Designing a minibinder against an NAD(P)H oxidoreductase

The surface this binder covers is made up of strands, flanking helices and connecting loops on an NAD(P)H oxidoreductase from Marinilabiliales. The binder is a 63-residue miniprotein. Every structure and every verdict on binding here comes from computation, not measurement.

Target sequence: MVDGLADMEGITFHDLYEEYPDFNIDVKREQELLSQHDVIIFQFPLFWYSTPAILKEWQDHVYEHGWAFGSKGVALKDKLFMCSITTGAPREAYKAGGFHNHTLPQLISPLQQSARLCKMISIPPFVVHGSHSIEENEVREHKKELMKLCDQFKNDRFDLEKAMSFEYMNDYLNEKG

Starting binder: MRKIIFAGLNLFKEDGDPIILLLFIIKKDGKTYLVYYAIDKDNKKYYLIKDKDKNLVEIIEVR

The predicted pose of the binder on its target:
């Protein structure tokens, strides 16, 4: 059965729990798959202020020395990296003084720094806050927003300098709106 | 044209009723379960618990 974000032109949806329910990562297959793409988006629900375990396991194996980083590790060089995240709690909980006392960019900084170590271009995250109170039409609208952003990536209409001025890529999409 | 890969967990299940968000896994009594958050068209919210073979094990309504 195809998932809710079935393949679109130029977009691969790679669900790691579907591919590796036993956590037995086929490293060479994953590396070959990444090599075929220009933009890598880690998509996950925030879990214990971080990724679900499978994504960490995948990263630990796939970002191999001599392939992803190190003197010969240039396989990911200049690829665009973004996180696409949902949180249960609203945005106001994810800031200094809020219940969780950290913004999403602060919580994912290890992922962003890992991307930079692998010579990737890390941009701000796209985050859907407040999923515990979200309504059906809002979920559909956020999906459309993410696809609109992907359209800019695919068609070289993405403004990197502008993007780096925002805390969230959600705000990049809405600057003129 | 640039090619894009989403690696991780699919957050937005395709147009069905309900819309489904994968939240996390749990392990209990040596078994692994996938916990999904589902929202139907009436904005009723559920946890859907599936085993590793994706069989529906339990539905818990969120109040």

Each step is compared with the baseline, the best design so far. Changes always name binder residues, and their contact partners belong to the target.

1. What does F6->N + L9->F + D15->A do? The modelled interface deteriorates, with no reliable placement of the binder. In the baseline, first-strand F6 rests against target I11, F13, I41 and L146, loop residue L9 meets Y17, P45 and P52, and D15 pairs with R140. Polar asparagine may suit that greasy pocket poorly, but the changes cannot be separated.

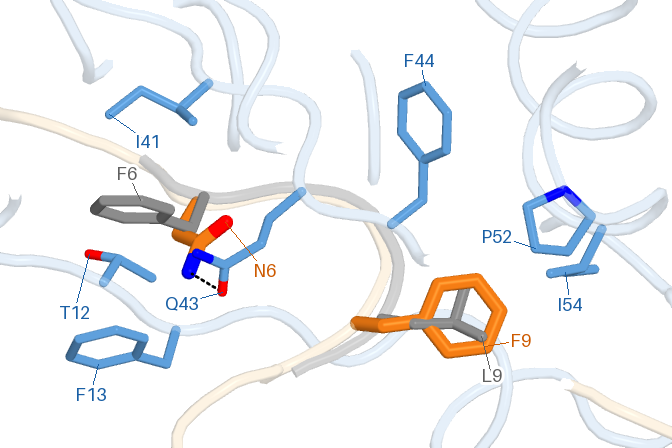
F6->N + L9->F near target F13, I41 and P52, with old side chains gray, new ones orange and target residues blue. Only one of the repeated predictions is pictured each time, with dashes for its possible hydrogen bonds; the text goes by what most predictions agree on, which may be fewer bonds.

2. How does I19->V fare? The calculation is indifferent, and the baseline stays. On the third strand, valine reaches the same target residues as isoleucine, E136, V139 and R140, so the extra carbon seems dispensable.

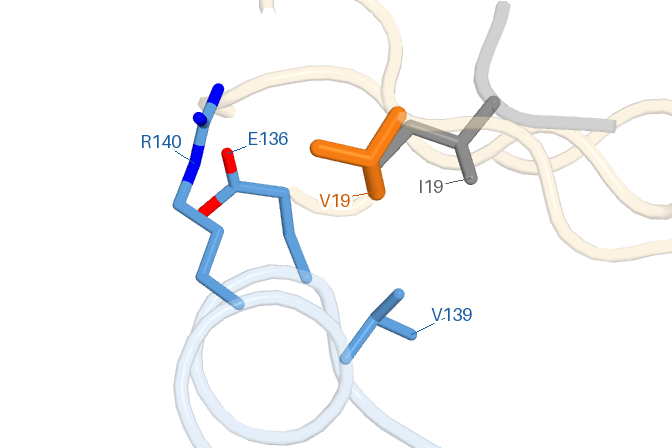
I19->V beside target E136, V139 and R140.

3. What follows from I4->S + N43->H + K45->L? The combination is predicted to be damaging, and no dependable pose emerges. First-strand I4 sits among target I11, V39, I41, C150 and F153, a hydrophobic pocket that small, polar serine would probably leave unfilled. The fifth-strand changes may also matter: baseline N43 hydrogen-bonds to the backbone of target E136, though K45 only grazes the surface.

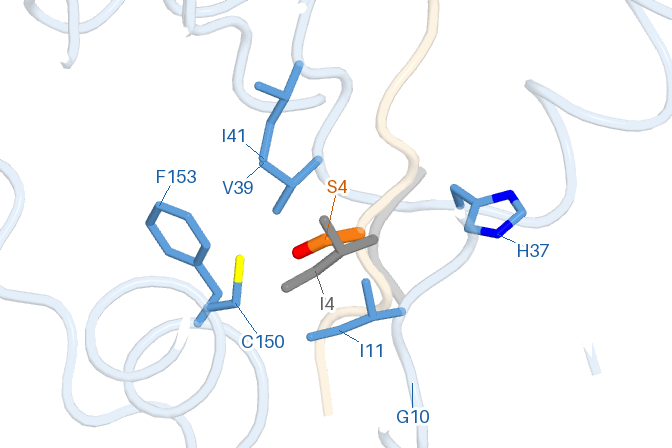
I4->S among target I11, V39, I41 and C150.

4. Does K52->I make a difference? The modelled interaction holds steady, so lysine stays. This loop residue trades contact with target P21 for Y17, and either side chain can offer nonpolar carbons to these rings.

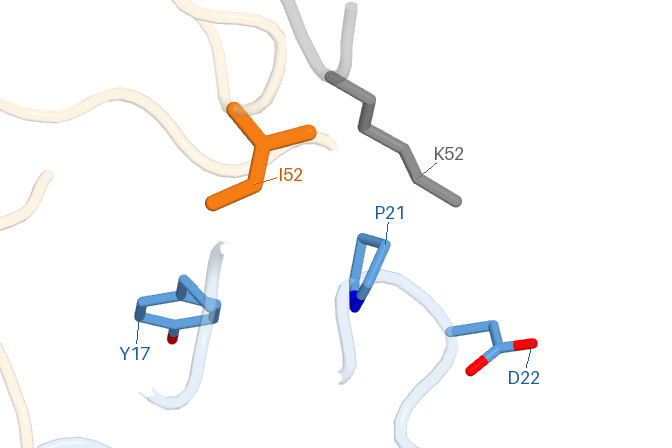
K52->I near target Y17, P21 and D22.

5. What about R2->Y? It is predicted to be tolerated, without displacing the baseline. In the opening loop, tyrosine gives up the salt bridge to target D156 but still lies against D38 and F153 and keeps the backbone bond to K154. The charge appears optional.

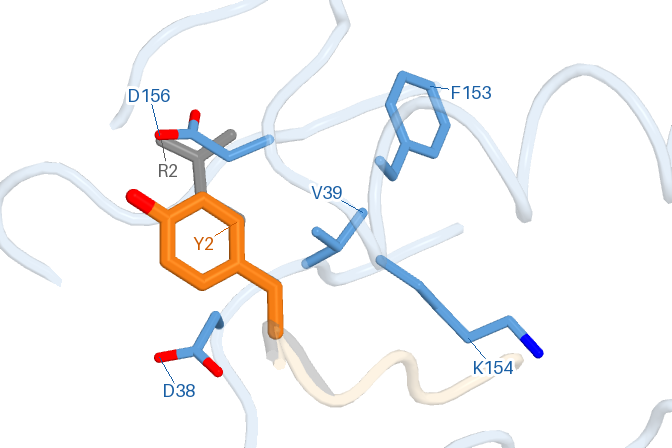
R2->Y beside target D38, F153, K154 and D156.

6. Where does F6->I + I19->F + K45->Q lead? It underperforms in silico and yields no trustworthy pose. Branched isoleucine may fit poorly where F6 meets target F13, I41 and L146, or phenylalanine at 19 may crowd V139 and R140. The effect of glutamine at lightly engaged position 45 is also unresolved.

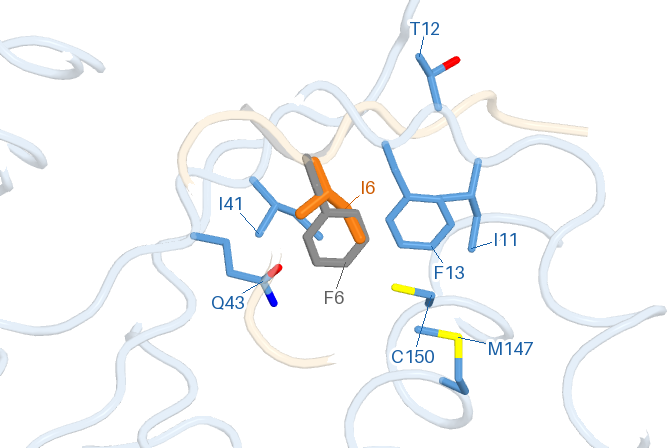
F6->I among target I11, F13, I41 and C150.

7. What comes of A7->V + L22->E + I39->W? The predicted interaction is about the same, and none is kept. V7 retains alanine's backbone bonds and adds packing against target L16, F42 and W58. E22 hydrogen-bonds to H132, where leucine only brushed P45, and W39 extends beyond I134 to E135, E136 and V139. Binder L9 and I19 each lose some contact, possibly offsetting these gains.

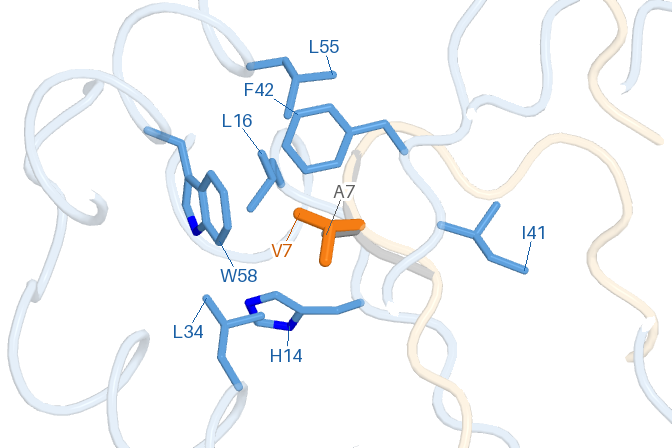
A7->V near target L16, F42 and W58.

8. How does I4->W + I5->N + D15->Y turn out? The calculation disfavors it and cannot place the binder with confidence. Tryptophan may overfill the I4 pocket, asparagine replaces the nonpolar side chain that I5 lays against target L33 and I40, and tyrosine cannot form D15's salt bridge to R140. Any of these could be responsible.

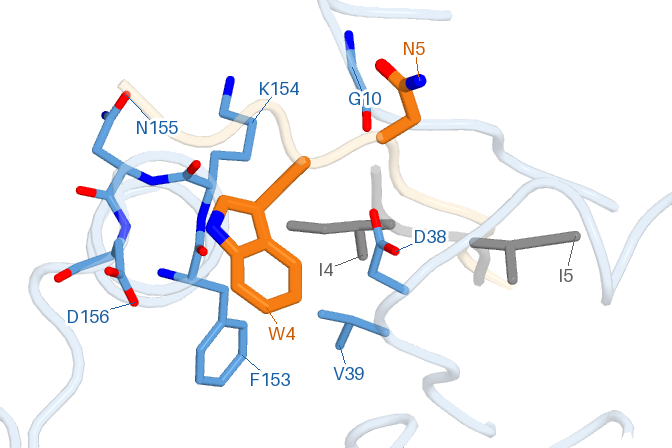
I4->W + I5->N overlaid on the baseline's pose, near target V39, F153 and K154.

9. And I4->L + F6->M + N10->S? These are predicted to be tolerated, leaving the baseline in place. L4 keeps most of isoleucine's partners, M6 reaches fewer than phenylalanine but retains target F13, I41 and L146, and both preserve their backbone bonds. In the loop, S10 hydrogen-bonds to target D15, as N10 does. Hydrophobic side chains of similar size apparently suffice at 4 and 6.

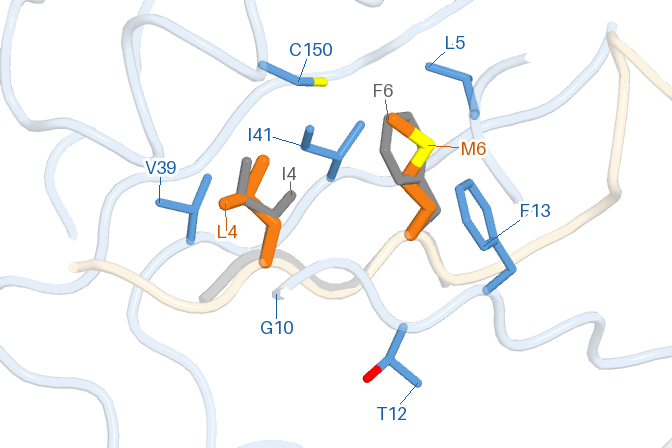
I4->L + F6->M among target F13, V39, I41 and C150.

10. What happens with F12->W? The modelled interaction gets much stronger, and this becomes the baseline. Second-strand F12 lies against target V139 and K143. Tryptophan keeps both, reaches L146 and hydrogen-bonds to Q43, while binder L21 gains contact with T86, S131 and V139. The larger ring, with its NH donor, probably fills this mostly nonpolar site more fully.

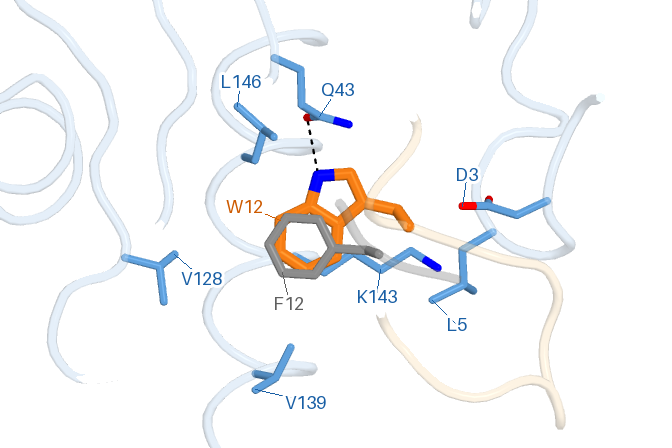
F12->W beside target Q43, V139, K143 and L146.

11. What is the effect of L9->K? The modelled interface deteriorates sharply, so leucine stays. L9 nestles against target Y17 and P45, whereas lysine leaves P45 and forms salt bridges with D15 and E18. Exposed charge pairs seem a poor substitute for nonpolar packing in this loop.

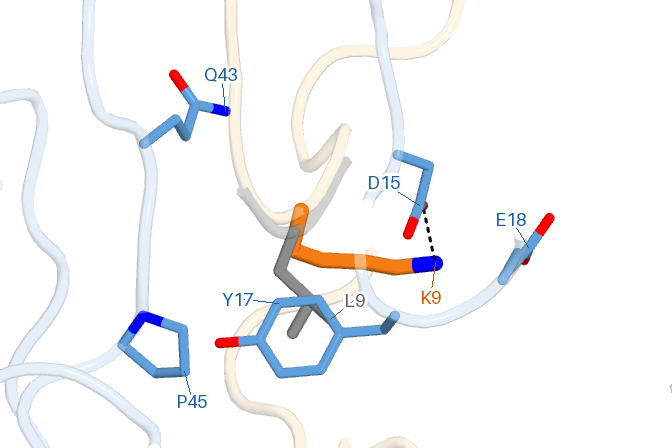
L9->K near target D15, Y17, E18 and P45.

12. How does M1->E + P18->Y + L22->S compare? It outperforms the baseline in silico by a wide margin, and all three changes carry forward. E1 largely gives up methionine's contacts with target E9 and K154, position 18 has no consistent partner either way, and S22 withdraws from T87, G88 and S131. Elsewhere, binder L9 regains P52, L11 regains P45 and W12 reaches T86. The binder may settle better, but the changed residues' own contacts do not explain the gain, and none can be credited alone.

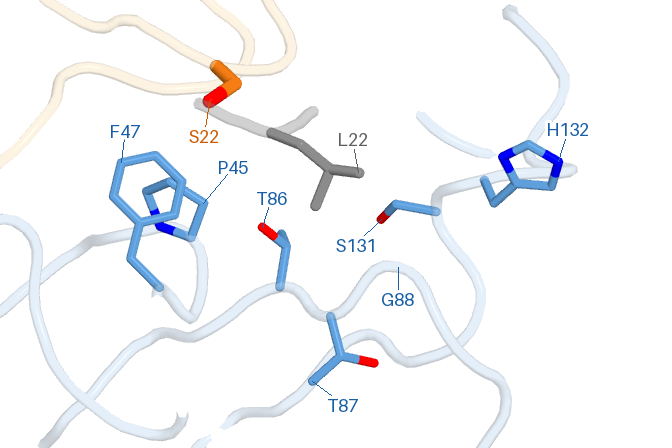
L22->S near target P45, F47, T87 and S131.

13. What does W12->F do in this setting? The modelled interaction gets weaker, and tryptophan stays. Phenylalanine still meets target T86, V128, V139 and K143 but loses F126, H142 and L146. W12 shows no bond to Q43 in this baseline, so its advantage probably lies in broader packing.

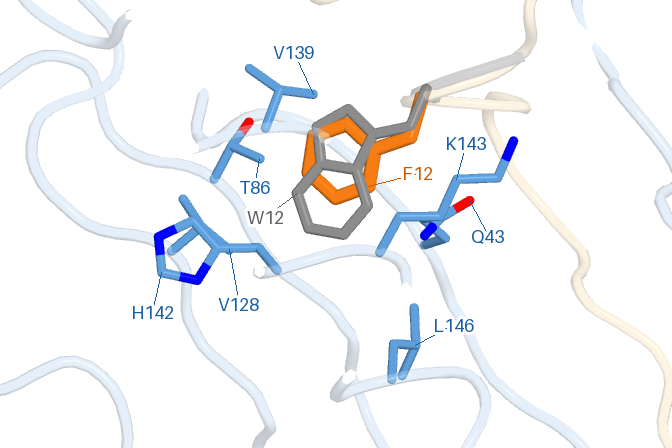
W12->F among target V128, V139, H142 and L146.

14. What results from E1->M + W12->F + E14->K? The set is disfavored by the calculation and dropped. Binder M1 recovers target E9 and K154, F12 again falls short of F126, H142 and L146, and K14 loses glutamate's salt bridge to R140. Since W12->F underperforms alone, the roles of the other two remain uncertain.

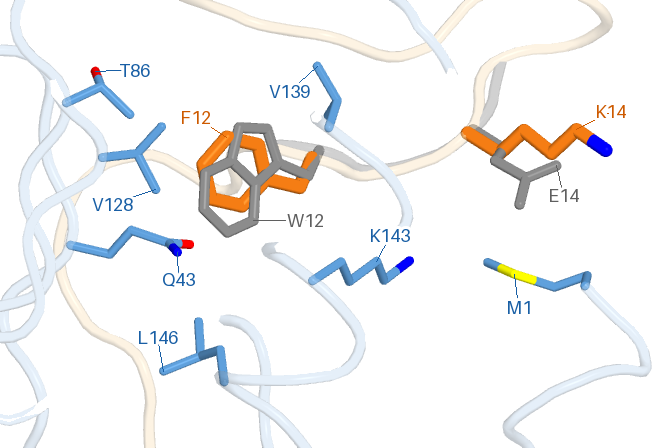
W12->F + E14->K with target M1, V139, K143 and L146.

15. Does L23->I matter? Predicted binding is essentially unchanged, and leucine remains. Both isomers lean on target Y17 from the third strand, suggesting that branching matters little here.

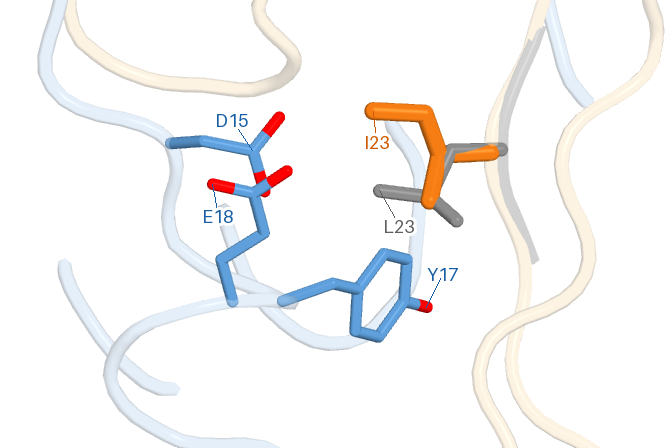
L23->I beside target D15, Y17 and E18.

16. How does R2->I perform? It runs level in silico and is not adopted. Isoleucine touches target D38 and K154 but loses arginine's packing on V39 and F153 and its hydrogen bonds to the target backbone. As with tyrosine, this loop position seems forgiving.

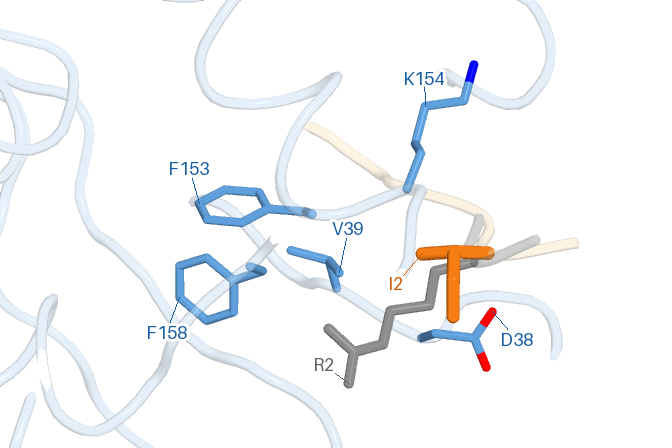
R2->I near target D38, V39, F153 and K154.

The best design comes from step 12 and carries M1->E + F12->W + P18->Y + L22->S. Its modelled interface is confident and greatly improved over the start.

Final binder: ERKIIFAGLNLWKEDGDYIILSLFIIKKDGKTYLVYYAIDKDNKKYYLIKDKDKNLVEIIEVR

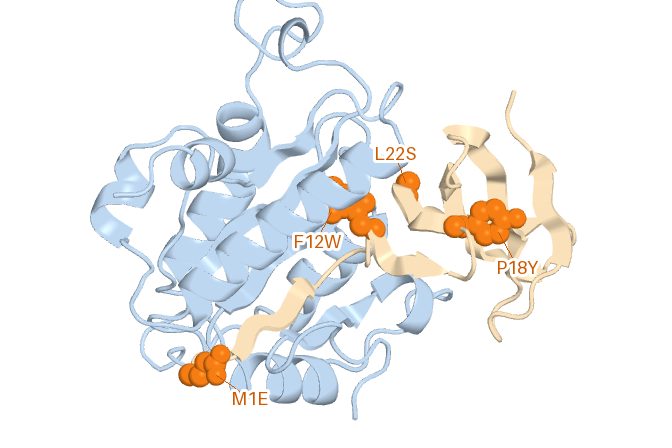
The final complex, with the target pale blue, the binder pale orange and side chains that differ from the start as orange spheres.

The predictions favor a binder whose residues 3 to 8 form backbone hydrogen bonds with the target on both sides, along G10 to L16 and D38 to Q43. Medium or large hydrophobic side chains belong on this strand: isoleucine or leucine at 4, and phenylalanine or methionine at 6. Binder I5 and L11 add nonpolar packing, though neither is tested alone.

The clearest predicted preferences are tryptophan over phenylalanine at binder position 12, reaching target F126, V139, H142 and L146, and leucine over lysine at 9, against Y17 and P45. Binder E1, Y18 and S22 are favored as a set, while positions 2, 19, 23 and 52 accept the single substitutions tried.

The calculations argue against shrinking W12 or trading L9's packing for salt bridges. Polar residues at 4, 5 or 6, tryptophan at 4 and isoleucine at 6 are also best avoided, although that evidence comes only from combined changes.